# Shaping a minibinder against RpfG

The binder covers an exposed strand of the target, the helices on either side of it, and a patch near the start of the chain. This surface offers backbone hydrogen bonds along the strand, flanked by both nonpolar and charged side chains. It belongs to RpfG, a cyclic di-GMP phosphodiesterase response regulator from Flavobacterium.

Target sequence: MPLKEILLIDDDQDDLDNFIDAIGSLNKNVSCHTLRSPLKALEELADSKKMPDLILLDYNMPYLNGMEFLRRLRAYPGLEGIEVVMFSTPEENVMLPWLAKNGISVKYISKPDTFEELKTLFSAML

Starting minibinder, 89 residues: NKKVIDLRKFLKFKDRWVDLRFKNDFVELRTQEGTYRYDGEIENLFEGLRYLVDKFLAANKELSEKEREEIIKVAEEIIEKAKKIVKEQ

Structure prediction before any mutation:
Amino acid sequence: MPLKEILLIDDDQDDLDNFIDAIGSLNKNVSCHTLRSPLKALEELADSKKMPDLILLDYNMPYLNGMEFLRRLRAYPGLEGIEVVMFSTPEENVMLPWLAKNGISVKYISKPDTFEELKTLFSAML
Amino acid sequence: NKKVIDLRKFLKFKDRWVDLRFKNDFVELRTQEGTYRYDGEIENLFEGLRYLVDKFLAANKELSEKEREEIIKVAEEIIEKAKKIVKEQ
Repeated sequence: MPLKEILLIDDDQDDLDNFIDAIGSLNKNVSCHTLRSPLKALEELADSKKMPDLILLDYNMPYLNGMEFLRRLRAYPGLEGIEVVMFSTPEENVMLPWLAKNGISVKYISKPDTFEELKTLFSAML
Repeated sequence: NKKVIDLRKFLKFKDRWVDLRFKNDFVELRTQEGTYRYDGEIENLFEGLRYLVDKFLAANKELSEKEREEIIKVAEEIIEKAKKIVKEQ
């Protein structure tokens, strides 16, 4: 079926809707699954036989932020190899030092301001 | 030009709802926890909707057999209606 499966974890429904619309506009035979709860995402991944090809992970989420989610993901047997891109509002020059200070190495991309920039970003990424 | 396809069915169970949609350029399964979506050409969307239902059911094993059967039945009904519209073009 789809060539690529993407899991998007972000508590902002408007962001999620914009992201899946942008990805769909590229018509790349991609399947998207969005979840607003990082805890639900961990549960589904732990029970799944098929891993997503990519996780787009927001940082600012209630109850379990993106860094805490990533630590749990990487500590779980069988899930530690899933490609993750942290995709969030703060600028890269602010977030990368913070993540590094906390022992986290992850690809980080700042959320763009416009839908056209979003399409360009996903075209390059996917 | 092809006919507009916009088929939608809302299913409500005890503790959750599922909203299935079939459009000309994508299929979608929405729930209160998240969305499954596949974009593609119309001829791929029939299996696309089945794929999304399979992913949802695998991730939600707490659903009863009756609930699972109803979701599958409704998805197949949507697929059959969509196929009929495509054939009538």

The binder lays its fourth strand alongside the target strand, with further contacts from its third strand and first helix. Each round makes substitutions in the parent, the best design so far. Residues belong to the binder unless marked as the target's. All structures and outcomes here come from computation, not from measurement.

## Round 1: Arg37 to Lys, Asn60 to His

If Arg37 is changed to Lys and Asn60 to His, predicted binding is poorer, so the parent stays. Arg37, on the fourth strand, rests against target Ile20, forms a salt bridge with target Asp21 and pairs its backbone with target Cys32. Asn60, in a loop, only grazes target Lys40.

The variant cannot be placed reliably, so its contacts are unknown. Lysine keeps the charge but lacks arginine's reach and broad hydrogen-bonding tip, which may matter, though either substitution could be responsible.

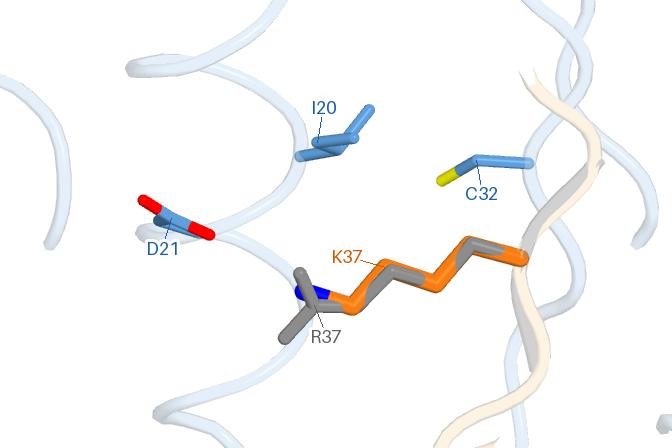
Arg37 to Lys, overlaid on the parent's pose, with the old side chain in gray, the new one in orange, and target Ile20, Asp21 and Cys32 in blue. Dashes in these pictures mark polar contacts in a single prediction; only those that persist from model to model count as bonds in the text.

## Round 2: Asp39 to Ser

Relative to the parent, Asp39 to Ser greatly strengthens the predicted association, and the variant becomes the new parent. Both residues sit against target Gly24, but serine adds a backbone hydrogen bond with target Val30, extending the strand pairing. Tyr38 and Tyr51 also gain contact with target Leu3. A small, neutral side chain probably fits this close approach better than a carboxylate, which is costly to withdraw from water without a positive partner.

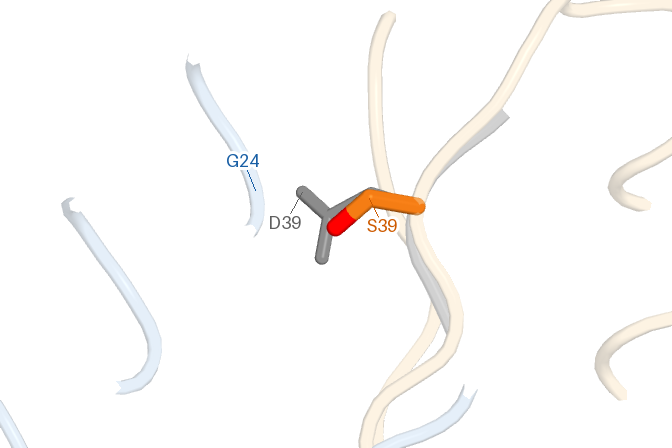
Asp39 to Ser beside target Gly24.

## Round 3: Gly34 to Ser, Ala58 to Glu

Introduced together, Gly34 to Ser and Ala58 to Glu are a predicted improvement, and both pass into the parent. On the fourth strand, Gly34 only brushes target Thr34, whereas Ser34 hydrogen-bonds to target His33. Glu58, on the first helix, just reaches target Lys49, where alanine has no lasting contact.

The gain comes even though Glu33 loses its salt bridge with target Lys40 and Tyr51 its packing against target Glu5. Serine's new bond and stiffer backbone are plausible causes, but this round cannot separate the substitutions.

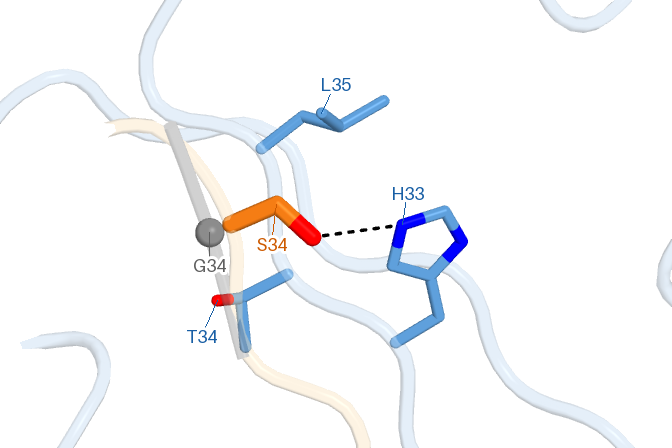
Gly34 to Ser with target His33, Thr34 and Leu35.

## Round 4: Tyr36 to His, Tyr38 to Phe

According to the model, Tyr36 to His with Tyr38 to Phe likely diminishes binding, and neither is kept. His36 still lies against target His33, but its hydrogen bond moves from that residue to target Ser31. Tyr38 covers target Leu3, Val30 and Ser31 and hydrogen-bonds to target Asn29; Phe38 retains only the leucine contact. The salt bridge from Lys55 to target Glu5 also disappears. Both substitutions remove a hydroxyl, suggesting that aromatic rings alone do not satisfy this partly polar patch.

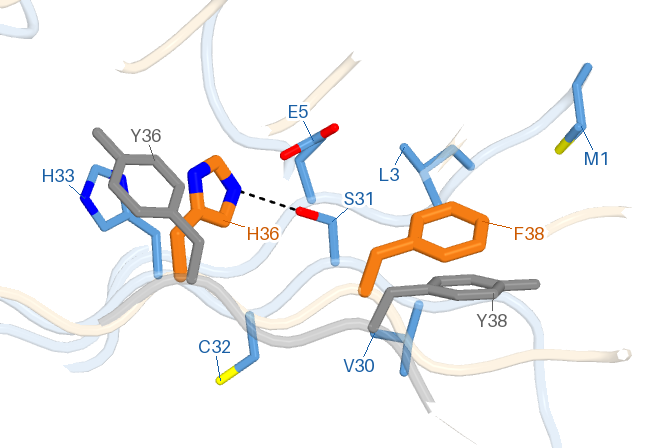
Tyr36 to His and Tyr38 to Phe near target Leu3, Val30, Ser31 and His33.

## Round 5: Arg37 to Ile

The binder with Arg37 to Ile is a weaker predicted hit than the parent and is set aside. Isoleucine keeps the backbone pairing and nestles among target Ile20, Ile23 and Cys32, but cannot form the salt bridge with target Asp21. Nearby, Glu33 loses its backbone bond to target Arg36, and Ser34 its bond to target His33. Extra nonpolar contact, even with new hydrogen bonds from Ser39, apparently does not repay these losses.

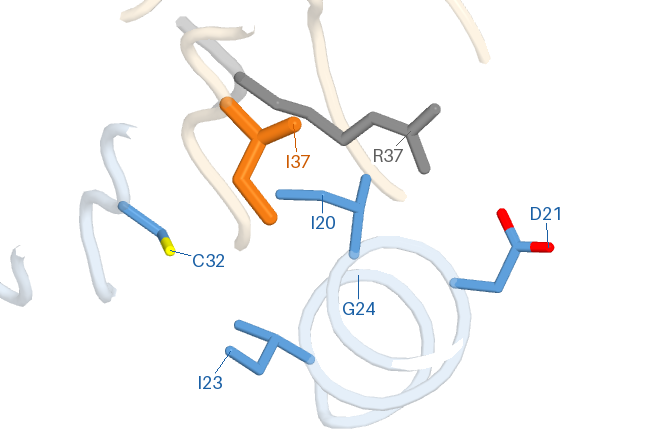
Arg37 to Ile among target Ile20, Asp21, Ile23 and Cys32.

## Round 6: Thr35 to Asn, Tyr38 to Ser

If Thr35 becomes Asn and Tyr38 becomes Ser, binding is expected to be far poorer, and the parent stands. Thr35 lies against target Thr34 and pairs with its backbone, while Tyr38 covers the patch around target Leu3. The model finds no dependable placement for the variant. Asparagine favors strands less than threonine does, and serine cannot fill a ring's space, so either could undermine the interface.

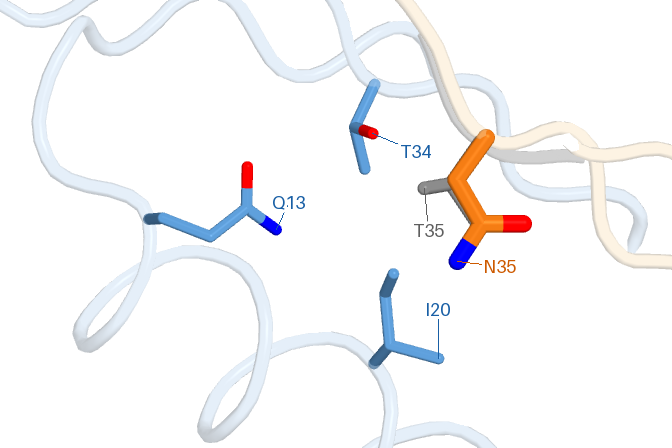
Thr35 to Asn with target Gln13, Ile20 and Thr34.

## Round 7: Glu28 to Gln, Tyr38 to Phe

Compared with the parent, Glu28 to Gln with Tyr38 to Phe weakens the modelled association, so both are dropped. Position 28, on the third strand, scarcely meets target Ile20 in either form. Phe38 touches target Leu3 and Asn29, but loses the hydrogen bond to the latter and the packing against target Val30 and Ser31. This again suggests that the hydroxyl helps seat the ring, although Gln28 may share the blame.

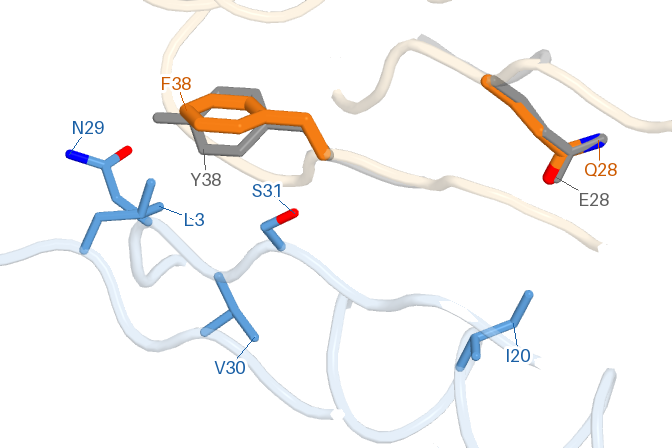
Glu28 to Gln and Tyr38 to Phe with target Leu3, Ile20, Asn29, Val30 and Ser31.

## Round 8: Arg30 to Asn, Tyr38 to Val

In this binder, Arg30 to Asn with Tyr38 to Val is a large setback for predicted binding and is not retained. Arg30 reaches from the third strand to form a salt bridge with target Asp17; the shorter, neutral asparagine makes no stable contact. Val38 still meets target Leu3 and Ser31, but not target Val30 or Asn29. Losing polar links at two separate sites may explain the size of the drop.

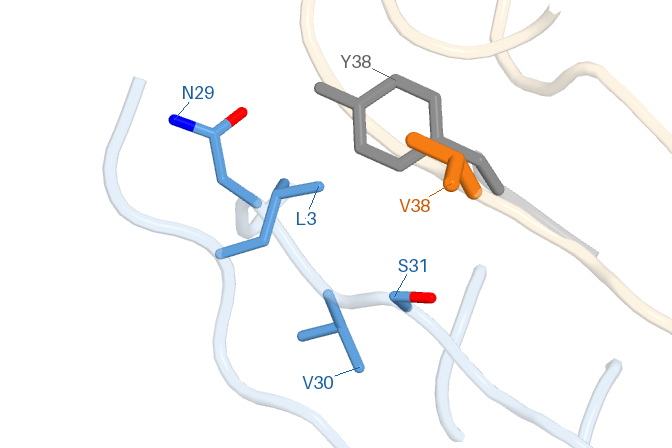
Tyr38 to Val with target Leu3, Asn29, Val30 and Ser31.

## Round 9: Thr35 to Phe, Arg37 to Val

The model indicates that Thr35 to Phe with Arg37 to Val sharply diminishes binding, leaving the parent in place. Both keep their backbone pairing. Phe35 spreads onto target Gln13, Asp17 and Ile20, and Val37 touches target Ile20, Ile23 and Cys32.

However, position 37 loses its salt bridge with target Asp21, which Arg30 picks up, and Ser34 and Tyr36 lose their hydrogen bonds to target His33. The added nonpolar contact may come at the expense of polar alignment along the strand.

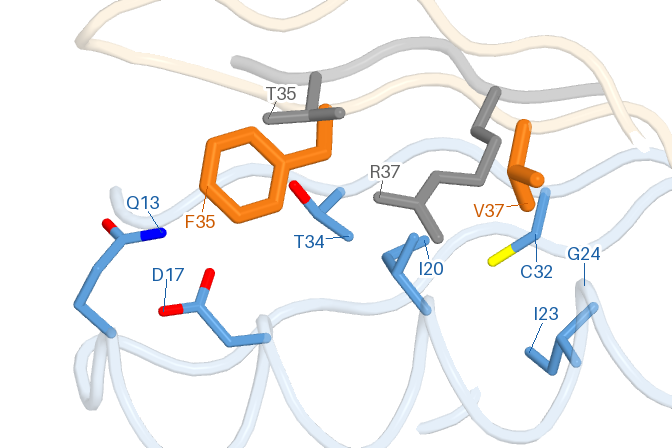
Thr35 to Phe and Arg37 to Val with target Gln13, Asp17, Ile20, Ile23, Cys32 and Thr34.

## Round 10: Glu58 to Pro

With Glu58 to Pro, the binder is predicted to be comparable to the parent, which is kept. Only a glancing contact with target Lys49 is lost. Proline often disturbs helices, but any disturbance here seems to matter little to the interface.

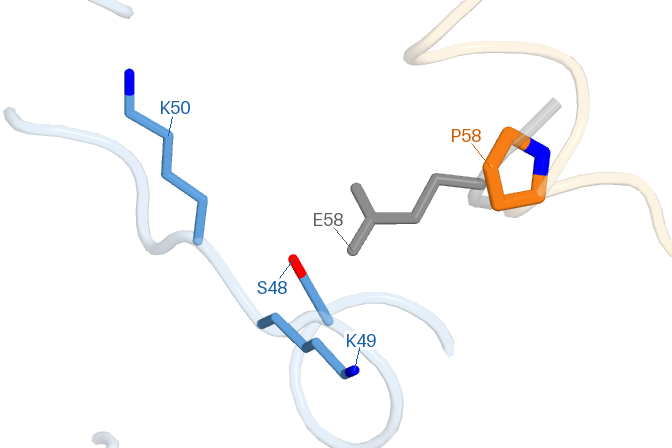
Glu58 to Pro near target Ser48, Lys49 and Lys50.

## Round 11: Ser39 to Thr, Glu58 to Asp

If Ser39 becomes Thr and Glu58 becomes Asp, computed binding is about the same, and the parent is unchanged. Threonine sits against target Gly24, as serine does, and makes backbone bonds with target Asn29 and Val30, without an evident net gain. Asp58 has no persistent contact. Position 39 appears to accept either small hydroxyl-bearing side chain.

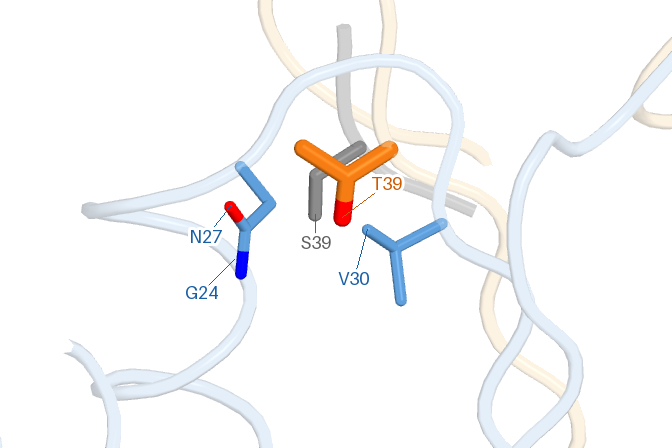
Ser39 to Thr with target Gly24, Asn27 and Val30.

## Round 12: Glu28 to Met

Relative to the parent, Glu28 to Met greatly weakens the predicted association and is discarded. Glutamate hardly touches target Ile20, and methionine makes no lasting contact, so the local contacts do not explain the result. Farther away, Tyr38 and Tyr51 shift from target Leu3 toward target Pro2, hinting at an indirect change in how the binder sits.

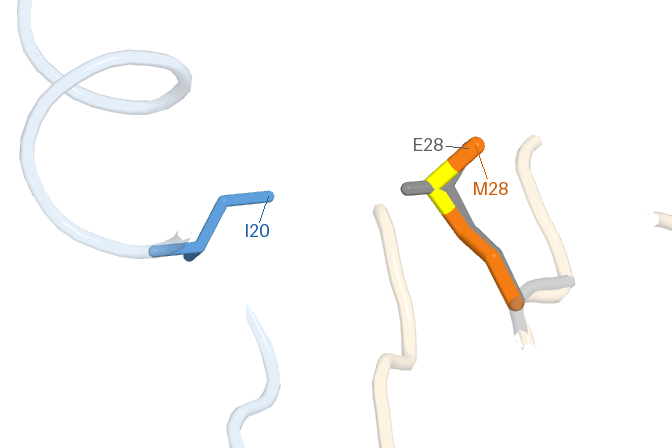
Glu28 to Met near target Ile20.

## Round 13: Arg37 to Thr, Glu58 to Gln

Introduced together, Arg37 to Thr and Glu58 to Gln are a predicted setback and go no further. Thr37 keeps contact with target Ile20 and the backbone bond to target Cys32, but gives up the salt bridge with target Asp21. As with isoleucine, Glu33 and Ser34 lose their hydrogen bonds to the target. Gln58 has no regular partner, and other changes there are tolerated, so position 37 is the likelier cause, though it is not isolated here.

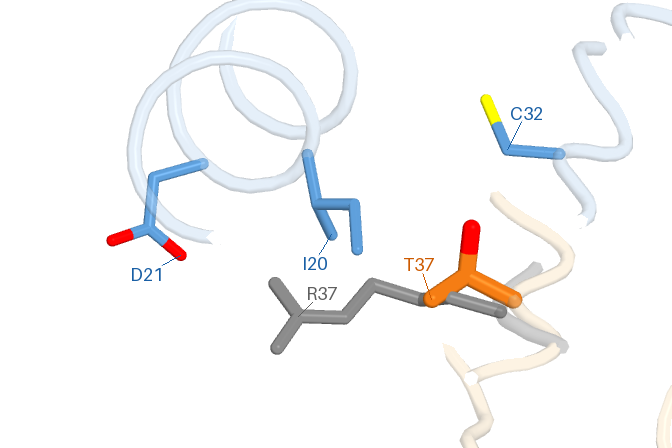
Arg37 to Thr with target Ile20, Asp21 and Cys32.

## Round 14: Glu58 to Ala

From what the model says, Glu58 to Ala likely has no effect on binding, and the parent keeps glutamate. The faint contact with target Lys49 goes, and Tyr51 again leans on target Glu5. Because this restores the starting alanine while keeping Ser34, it points to Gly34 to Ser as the source of the gain in round 3.

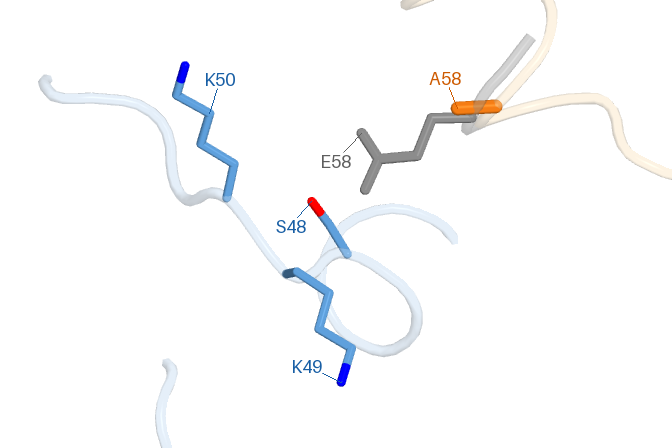
Glu58 to Ala near target Ser48, Lys49 and Lys50.

## Round 15: Thr35 to His, Lys61 to Arg

The binder with Thr35 to His and Lys61 to Arg is a far weaker predicted hit, so the parent remains. His35 keeps the backbone bonds to target Thr34 but rests against target Ile20 instead. Glu33 and Ser34 lose their hydrogen bonds to the target, and Tyr38 leaves target Leu3. Loop position 61 only skims target Asp47 either way. A ring at 35 may unsettle the strand, although the substitutions are not tested separately.

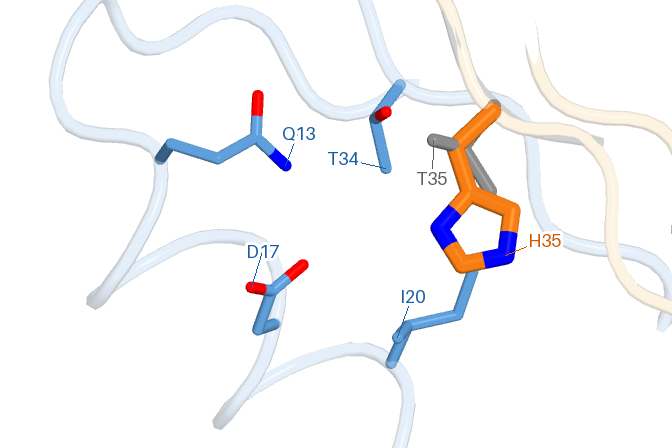
Thr35 to His with target Gln13, Asp17, Ile20 and Thr34.

## Round 16: Glu33 to Trp

If Glu33 is replaced by Trp, binding is predicted to be poorer, and the substitution is not kept. Glu33, in the loop before the fourth strand, pairs its backbone with target Arg36. Tryptophan loses that bond and only brushes target Thr34, Leu35 and Arg36. Its bulk probably shifts the loop, which is how a side-chain change can cost a backbone bond.

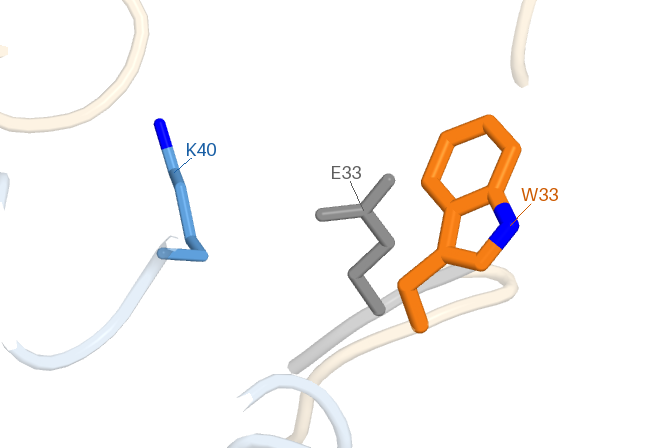
Glu33 to Trp near target Lys40.

## Round 17: Tyr36 to Gly, Tyr38 to Arg

Against the parent, Tyr36 to Gly with Tyr38 to Arg greatly weakens the computed association, and neither is adopted. No trustworthy arrangement of the complex emerges. Glycine removes the ring lying on target His33 and may loosen the strand, while arginine would bring charge to the nonpolar contacts with target Leu3 and Val30.

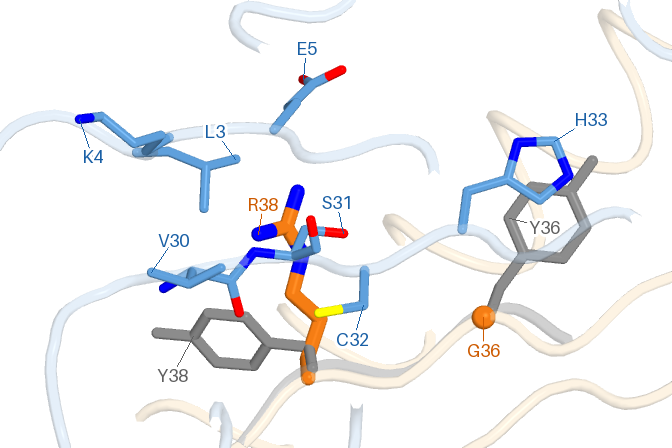
Tyr36 to Gly and Tyr38 to Arg, overlaid on the parent's pose, with target Leu3, Glu5, Val30, Ser31 and His33.

## What this target wants

The best design comes from round 3 and carries Asp39 to Ser, Gly34 to Ser and Ala58 to Glu. It is predicted to bind far better than the start, with a confidently modelled interface.

Final sequence: NKKVIDLRKFLKFKDRWVDLRFKNDFVELRTQESTYRYSGEIENLFEGLRYLVDKFLEANKELSEKEREEIIKVAEEIIEKAKKIVKEQ

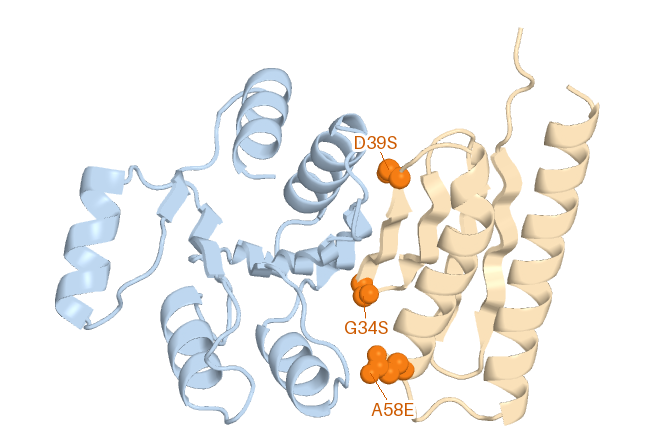
The final complex, with the target in pale blue, the binder in pale orange, and the side chains of Ser34, Ser39 and Glu58 as orange spheres.

The predictions favor a binder strand paired with target Cys32 and Thr34, continued by the backbone bond from Glu33 to target Arg36. Along it, they favor serine at 34 to hydrogen-bond with target His33, compact threonine at 35, and a small, neutral serine or threonine at 39 against target Gly24. Tyrosines at 36 and 38 supply both packing and hydrogen bonds, while arginine at 37 serves both nonpolar target Ile20 and acidic target Asp21. Around the strand, Arg30 and Lys55 complement target Asp17 and Glu5, and Tyr51 contacts target Leu3 and Glu5.

The predictions disfavor aspartate at 39, tryptophan at 33, and trading the charge at 37 for nonpolar contact. Variants that replace Thr35 or either strand tyrosine also fare worse, though always as paired substitutions. Position 58 tolerates varied side chains, but sparse contact does not guarantee such freedom: the predictions favor keeping Glu28, although it hardly meets the target.